# Side-chain substitutions in a minibinder against yeast eIF4E

The site on eukaryotic translation initiation factor 4E (eIF4E) from Saccharomycetales posed a mixed chemical problem. Its helices and loops presented a tryptophan and aliphatic side chains among acidic and basic groups, so a binder had to cover nonpolar surface while accommodating nearby charges.

Target sequence: MSVEEVSKKFEENVSVDDTTATPKTVLSDSAHFDVKHPLNTKWTLWYTKPAVDKSESWSDLLRPVTSFQTVEEFWAIIQNIPEPHELPLKSDYHVFRNDVRPEWEDEANAKGGKWSFQLRGKGADIDELWLRTLLAVIGETIDEDDSQINGVVLSIRKGGNKFALWTKSEDKEPLLRIGGKFKQVLKLTDDGHLEFFPHSSANGRHPQPSITL

Starting binder, 75 residues: MRLEDADTSIFPVKLKDGRRYAFAVFRAGDKLYTALLNLERNVVELAFDPGYKPVELTLEEAEELIEEAKEEERR

The predicted pose of the binder on its target:
Amino acid sequence: MSVEEVSKKFEENVSVDDTTATPKTVLSDSAHFDVKHPLNTKWTLWYTKPAVDKSESWSDLLRPVTSFQTVEEFWAIIQNIPEPHELPLKSDYHVFRNDVRPEWEDEANAKGGKWSFQLRGKGADIDELWLRTLLAVIGETIDEDDSQINGVVLSIRKGGNKFALWTKSEDKEPLLRIGGKFKQVLKLTDDGHLEFFPHSSANGRHPQPSITL
Amino acid sequence: MRLEDADTSIFPVKLKDGRRYAFAVFRAGDKLYTALLNLERNVVELAFDPGYKPVELTLEEAEELIEEAKEEERR
């Protein structure tokens, strides 16, 4: 599924609903759907499409879809884009603070890393767990003290789907608090499911986590 | 929609206006719903299902969500 397909599905869903006389989103009718619940920051949804051939670069595959800054706008977006289970292999969703690109080379990301969770087994509800993760991130309750979260990434992969919380720094005390809350969001009761990888370790042949929870 | 059959999770929420809010995420049957709860006014501000329709809650159901969210906030 291409960036254009994700963006087009979003626009088609919003347009179809807007023609029915009852407004459903802030994107279609600000008079009926007042901006009442501003998020703490503005966020941007990005999509990475699967590569068609080896000549495509990361910058060819990764594109912004839309931005949002209210609960109402967030809801409109998630109701009108493909759910995680519908996404093709080798695709990603990225939800990042609006001034941060979802690339580790961005200055906001470069000195941080990611809490990585790989979904296990057939019984995991990727759609529910992703929604829970998004709500915790945009609600600012997973990192209530330090604003360490820059964004979150969903990755669809043959070896297992992944969620990753991207951080501004490697400061251990905030990371442990965030990781602990992330376990609760994901309904995890066992140790060993969350691994923190500094972005600086991405060049290693077998990167090792610096923290495991 | 009937909450007695639902699997519900509550997330305290920090919004820019500083009021006390929570998200509720709940599954009733095959459908996943969410709500934004205003804990100061004791109302459900927004409720949605993935099918673009508002979730209608009875007064009792809304009060149960709000009470659960206040318990989570006190933790």
């Amino acid at each position: 599924m291409s960036v254009e397909e994700v963006s087009k599905k979003f626009e088609e869903n919003v347009s179809v609903d807007d023609t029915t006389a009852t407004p459903k989103t802030v994107l279609s009718d600000s008079a009926h759907f007042d901006v009442k619940h501003p998020l703490n920051t503005k966020w941007t949804l990005w999509y990475t499409k699967p590569a068609v051939d080896k000549s495509e670069s990361w910058s060819d595959l990764l594109r912004p879809v839309t931005s949002f800054q209210t609960v109402e706008e967030f809801w409109a977006i998630i109701q009108n884009i493909p759910e995680p289970h519908e996404l093709p292999l080798k695709s990603d969703y990225h939800v990042f603070r609006n001034d941060v690109r979802p690339e580790w080379e961005d200055e906001a990301n470069a000195k941080g890393g990611k809490w990585s969770f790989q979904l296990r087994g057939k019984g995991a509800d990727i759609d529910e767990l992703w929604l829970r993760t998004l709500l915790a991130v945009i609600g600012e309750t997973i990192d209530e003290d330090d604003s360490q979260i820059n964004g979150v990434v969903l990755s669809i992969r043959k070896g297992g789907n992944k969620f990753a919380l991207w951080t501004k720094s490697e400061d251990k005390e905030p990371l442990l608090r965030i990781g602990g809350k992330f376990k609760q969001v994901l309904k995890l009761t066992d140790d060993g499911h969350l691994e923190f990888f500094p972005h600086s370790s991405a060049n290693g042949r077998h990167p090792q986590p610096s923290i495991t929870l | 929609m009937r909450l007695e059959d639902a699997d519900t999770s509550i997330f305290p929420v920090k919004l820019k206006d500083g009021r006390r809010y929570a998200f509720a995420v709940f599954r009733a049957g095959d459908k996943l719903y969410t709500a934004l709860l205003n804990l100061e006014r004791n109302v459900v501000e927004l409720a949605f299902d993935p099918g673009y329709k508002p979730v209608e809650l009875t007064l009792e159901e809304a009060e149960e969500l709000i009470e659960e969210a206040k318990e989570e906030e006190r933790r």

All structures and binding outcomes described here were computed, not measured. Each candidate was made by substituting binder residues in the current lead, initially the starting design.

## Candidate 1

Leu15Tyr + Tyr52Ile was predicted to bind more weakly than the starting design and was dropped. In the binder's first strand, Leu15 had rested against target His37, Pro38, Leu39 and Val71; tyrosine traded this for a hydrogen bond to the Pro38 backbone. Binder Ile52, in a loop, only grazed target Gln79. Lost packing at either position may have been responsible.

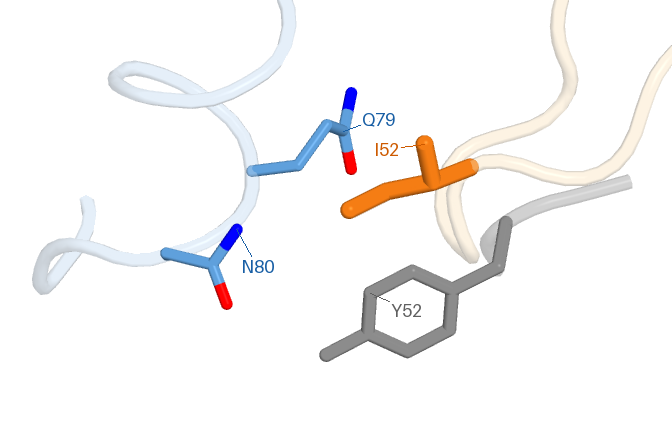
Tyr52Ile near target Gln79 and Asn80, with the old binder overlaid on the new pose, the old side chain gray, the new one orange and target residues blue. In every panel, a dashed line is a polar contact in that particular model; the text goes by what most predictions agree on, which may be fewer bonds.

## Candidate 2

Phe23Met + Leu32Pro was expected to hurt and was discarded. Binder Met23, in the second strand, exchanged target Ile138 for Trp75, while binder Pro32, in the third, lost contact with target Glu128, and the binder moved. Proline lacks a backbone amide hydrogen and may have disturbed the sheet.

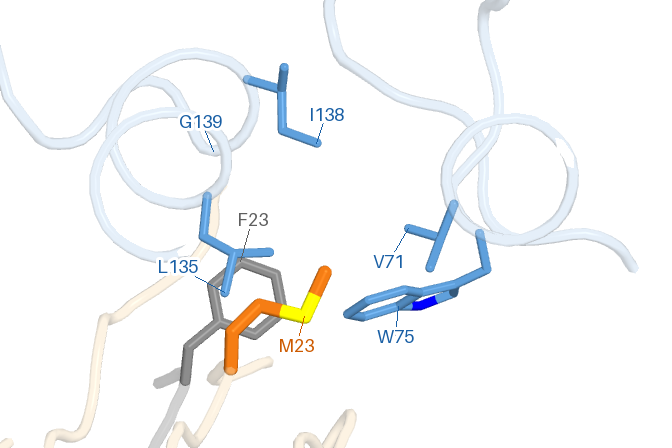
Phe23Met among target Val71, Trp75, Leu135 and Ile138.

## Candidate 3

With Lys14Leu + Arg27Lys + Thr34Ser + Tyr52Trp, the binder was predicted to bind more weakly, so the current lead stood. The first three substitutions preserved their contacts, and binder Trp52 extended its reach from target Gln79 to Trp75, Ile78 and Leu131 as the binder repositioned. These richer contacts did not explain the decline.

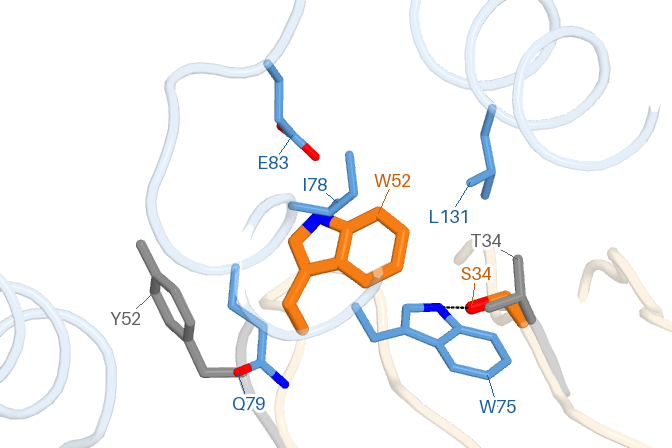
Tyr52Trp and Thr34Ser near target Trp75, Ile78, Gln79 and Leu131, with the old binder overlaid.

## Candidate 4

Val13Ile + Lys16Leu + Asp49Ser + Tyr52Arg left predicted binding about the same and was not retained. Binder Ile13 settled against target Gly139, and binder Arg52 replaced packing against target Gln79 with a backbone hydrogen bond. Binder Ser49 stayed off the interface. Binder Leu16 kept the main-chain hydrogen bond to target Pro38, which requires no particular side chain.

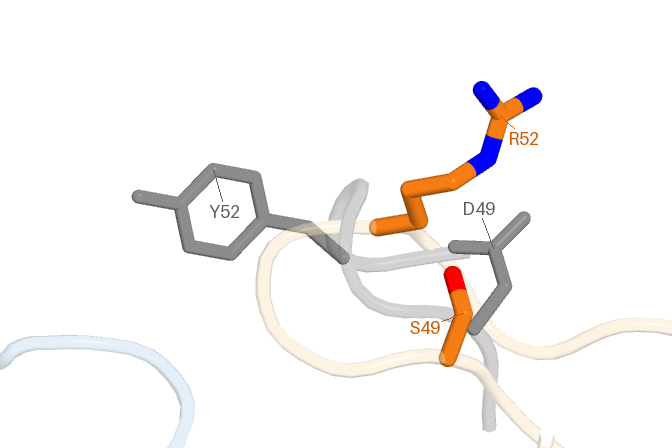
Tyr52Arg and Asp49Ser with the old binder overlaid and no target residue near enough to draw.

## Candidate 5

Val13Leu + Thr34Val + Arg41Glu was predicted to bind more tightly and became the current lead. On the binder's third strand, Val34 gave up threonine's hydrogen bond to target Trp75 but still lay against it. Binder Leu13 brushed target Leu39, Val71, Ile138 and Gly139, and binder Glu41 made no lasting contact. A methyl in place of a hydroxyl may have suited the tryptophan's nonpolar surroundings, although that change was not isolated.

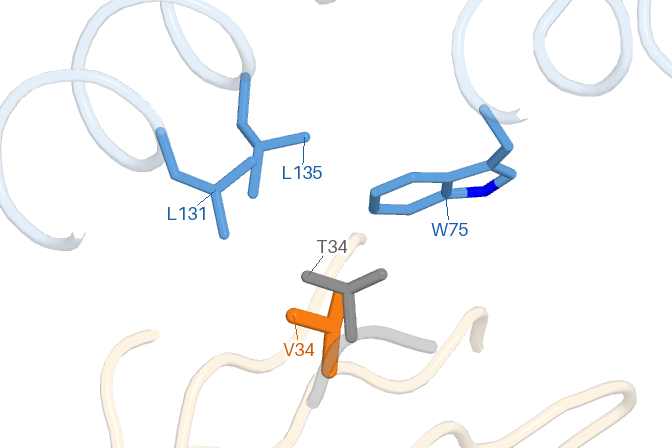
Thr34Val beside target Trp75, Leu131 and Leu135.

## Candidate 6

Ser9Ala + Lys14Glu + Tyr21Ile was expected to hurt substantially and was set aside. Binder Ala9 lost the hydrogen bond to target Arg132, and binder Ile21, in the second strand, lost that to target His37. Removing these hydroxyls may have outweighed the main-chain bond gained between binder Glu14 and target Gly139.

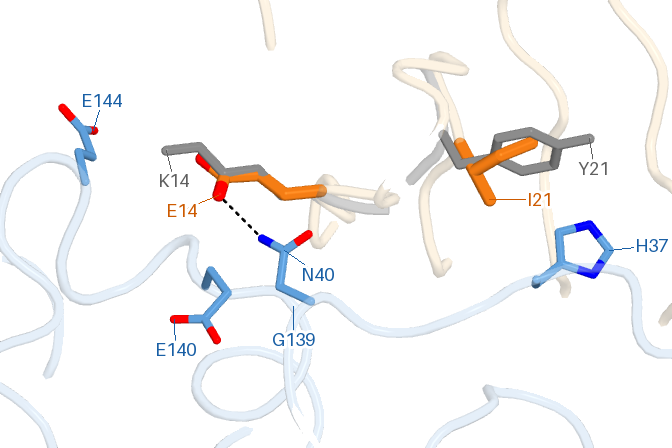
Lys14Glu and Tyr21Ile with target His37, Asn40, Gly139 and Glu140.

## Candidate 7

The binder carrying Asp17Asn + Leu32Asp was predicted to bind much more weakly and was dropped. Its loop residue 17 left target Pro38, its residue 32 left target Glu128, and its placement changed. Putting a carboxylate where leucine had lain against a glutamate plausibly caused repulsion.

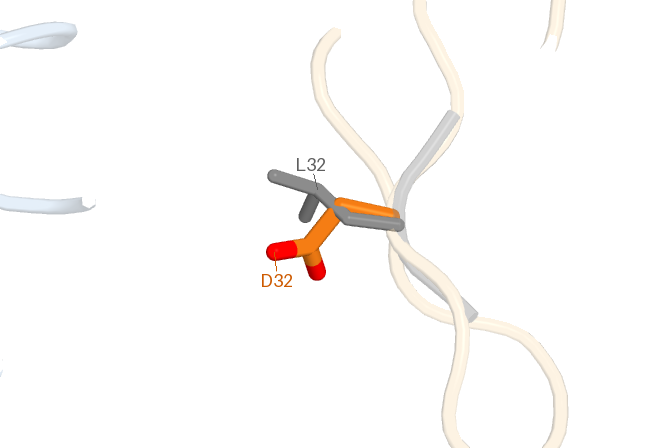
Leu32Asp with the old binder overlaid and no target residue within drawing range.

## Candidate 8

Pro50Glu + Lys53Glu was expected to help and was carried forward. Neither loop position held a persistent target contact before or after, although the binder settled differently. Direct contacts did not account for the gain; altered loop flexibility or longer-range electrostatics may have contributed.

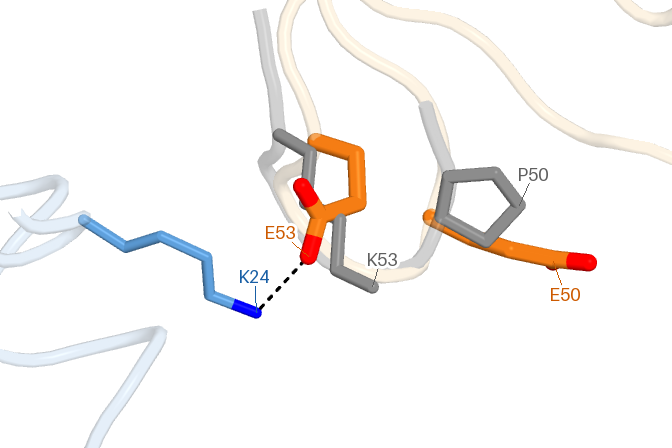
Pro50Glu and Lys53Glu with target Lys24 and the old binder overlaid.

## Candidate 9

Phe23Tyr + Asp30Gly + Glu40Asp + Val43Glu was predicted to bind more tightly, making it the current lead. Binder Tyr23 stayed against target Trp75 and Leu135, gave up Val71 and formed a hydrogen bond to Trp75. Binder Glu43 skimmed target His32, while the two loop substitutions stayed clear. Elsewhere, binder Asp7 gained a salt bridge to target Lys187, and binder Leu36 and Phe48 met target Phe33 and Val26, respectively. No single substitution could be credited.

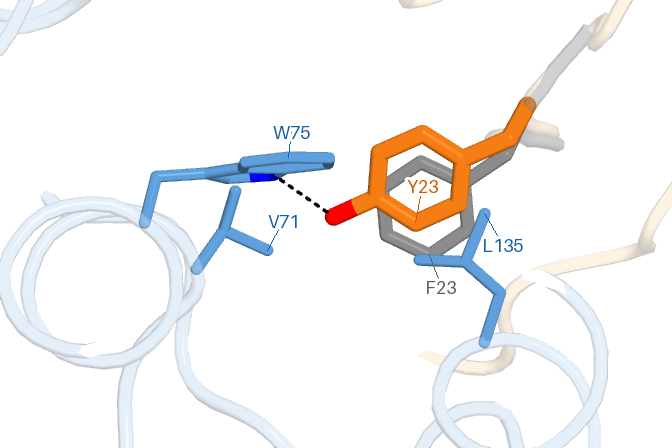
Phe23Tyr beside target Val71, Trp75 and Leu135.

## Candidate 10

Phe11Trp + Lys16Val + Tyr21His + Tyr52Phe was expected to hurt greatly and was not kept. In the binder's first strand, Phe11 had lain against target Arg132, Leu135, Ala136 and Val185; tryptophan lost Leu135 and Ala136, perhaps through excess bulk. Binder Val16 and His21 preserved their contacts, and binder Phe52 added target Ile78.

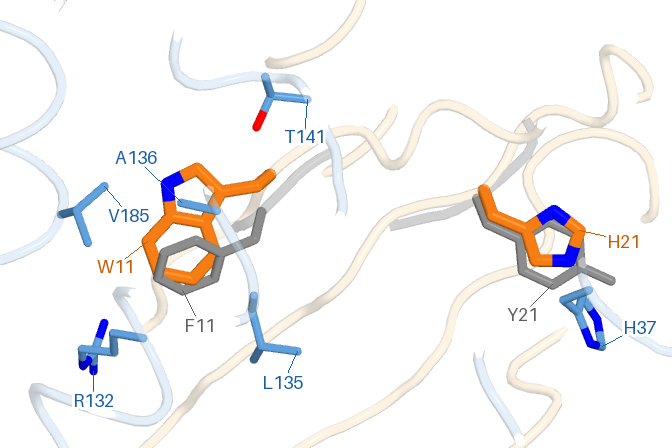
Phe11Trp and Tyr21His with target His37, Arg132, Leu135, Ala136 and Val185.

## Candidate 11

After Arg27Val + Phe48Ala, the binder was predicted to bind far more weakly, and the current lead remained. Valine removed the second strand's salt bridge to target Glu128, and alanine removed the fourth-strand ring that had covered target Val26 and Trp75. Either loss could have driven the decline.

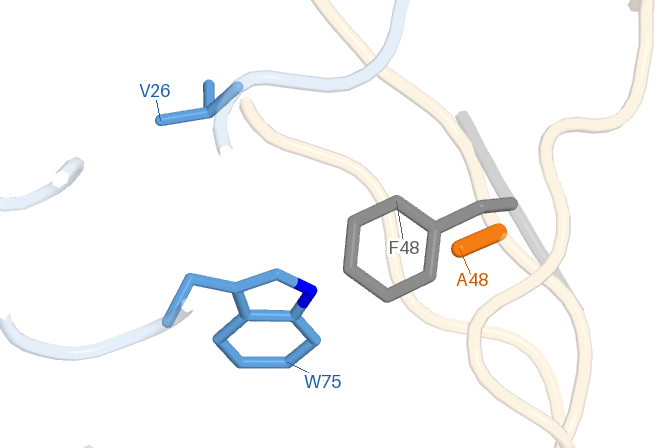
Phe48Ala near target Val26 and Trp75.

## Candidate 12

Leu32Met + Leu36Phe made little difference to predicted binding and was not adopted. Binder Met32 maintained contact with target Glu128, unlike the earlier proline and aspartate. Binder Phe36, in the third strand, reached beyond target Phe33 to His37 and Val71, but binder Glu45 lost its hydrogen bond to that histidine, possibly offsetting the gain.

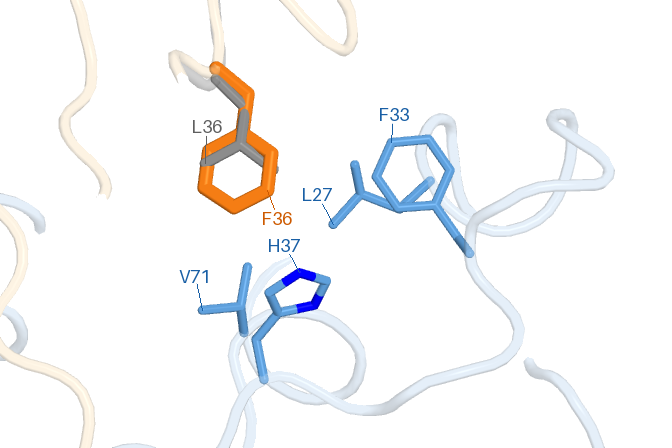
Leu36Phe among target Leu27, Phe33, His37 and Val71.

## Candidate 13

Phe11Asp + Asp17His was expected to hurt severely and was discarded. The binder could not be placed reliably, so no new contacts could be assigned. A likely cause was the replacement of a ring by a charge beside nonpolar target Leu135, Ala136 and Val185, though the loop substitution near target Pro38 may also have mattered.

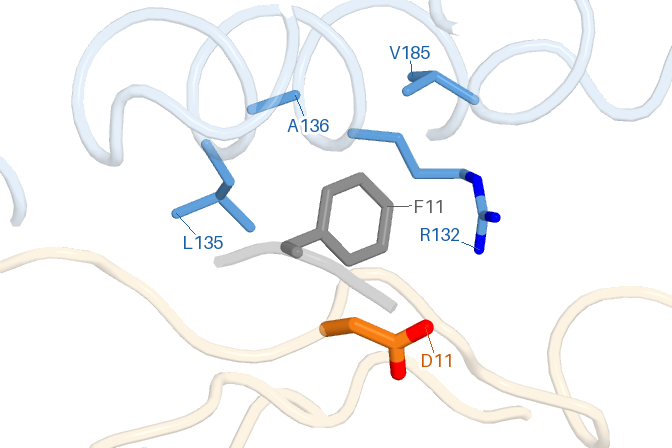
Phe11Asp with target Arg132, Leu135, Ala136 and Val185.

## Candidate 14

With Tyr23Trp + Glu43Asn + Pro54Lys, predicted binding was essentially unchanged, and the current lead was kept. Binder Trp23 covered target Val71, Trp75 and Leu135 without tyrosine's hydrogen bond, suggesting that the bond was dispensable given a larger ring. Binder Asn43 lost a marginal contact with target His32, and binder Lys54 still met target Val26.

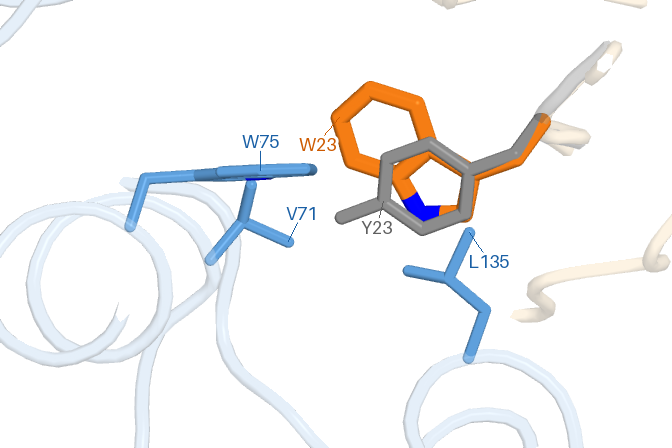
Tyr23Trp beside target Val71, Trp75 and Leu135.

## Candidate 15

Phe11Leu + Lys16Trp + Tyr21Phe + Glu45Asp was predicted to bind more weakly and was dropped. Binder Leu11 no longer reached target Ala136 or Val185. Binder Phe21 lost its hydrogen bond to target His37, whereas binder Asp45 kept its own. The binder also moved, breaking the salt bridge to target Lys187. New contacts from binder Trp16 to target His32 and Asn40 apparently did not compensate.

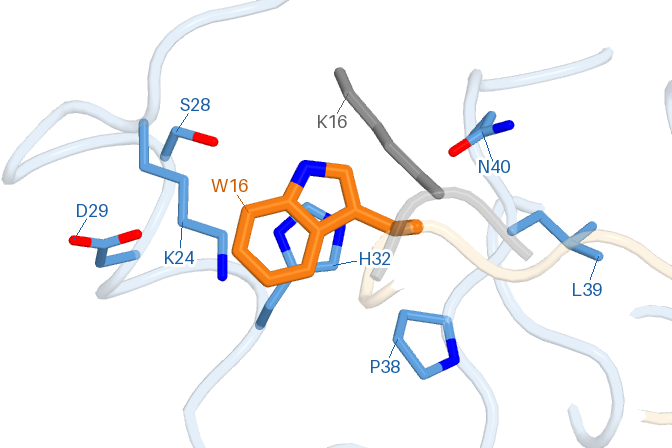
Lys16Trp near target His32, Pro38, Leu39 and Asn40, with the old binder overlaid.

## Candidate 16

Phe11Tyr + Arg19Met + Tyr21Glu + Arg27Lys was expected to hurt markedly and was not retained. Binder Tyr11 kept its packing and added a hydrogen bond to target Arg132, and binder Lys27 preserved the salt bridge. However, binder Met19 lost the hydrogen bond to the target's Lys36 backbone, and binder Glu21 bonded to target His37 without lying against it. A looser hold on that target loop, as the binder repositioned, may have contributed.

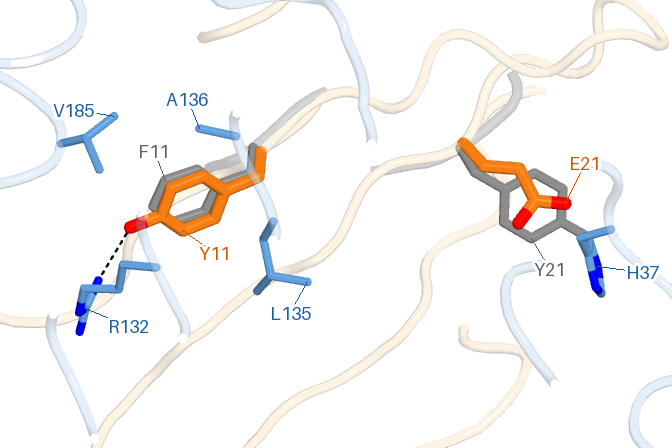
Phe11Tyr and Tyr21Glu with target His37, Arg132, Leu135, Ala136 and Val185.

## The final design and what the predictions favored

Candidate 9, which also carried the substitutions of candidates 5 and 8, was the best overall. It was predicted to bind far more tightly than the starting design, with a confidently modelled interface.

Final sequence: MRLEDADTSIFPLKLKDGRRYAYAVFRAGGKLYVALLNLDENEVELAFDEGYEPVELTLEEAEELIEEAKEEERR

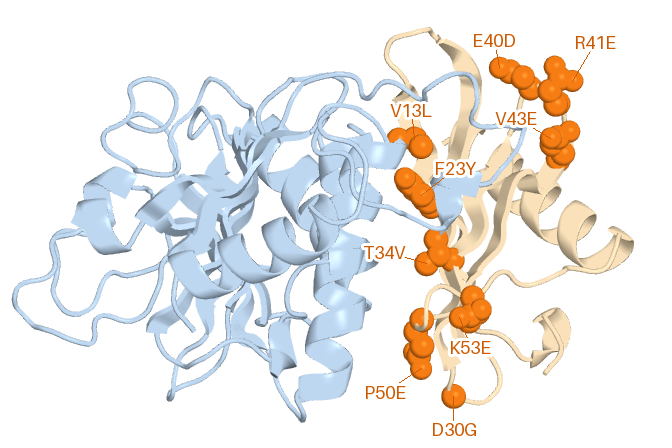
The final complex, with the target pale blue, the binder pale orange and side chains that differ from the start as orange spheres.

The predictions favored nonpolar cover for the target's helices. Binder Phe11 lay against target Arg132, Leu135, Ala136 and Val185, while binder Tyr23, Val34, Phe48 and Tyr52 surrounded target Trp75. Binder position 23 accepted tyrosine or tryptophan, and position 32 leucine or methionine.

The favored polar contacts included main-chain bonds from binder residues 14 and 16 to target Gly139 and Pro38, and hydrogen bonds from binder Tyr21 and Glu45 to target His37 and from binder Ser9 to target Arg132. Binder Asp7 and Arg27 complemented the charges of target Lys187 and Glu128. Glutamates at binder positions 50 and 53 were favored as a pair, despite making no lasting contact.

The predictions disfavored every candidate that replaced binder Phe11, Tyr21 or Arg27, truncated Phe48, or put proline or aspartate at position 32. Because these substitutions always came with others, their individual costs remained inferences, and additional contacts alone did not ensure tighter predicted binding.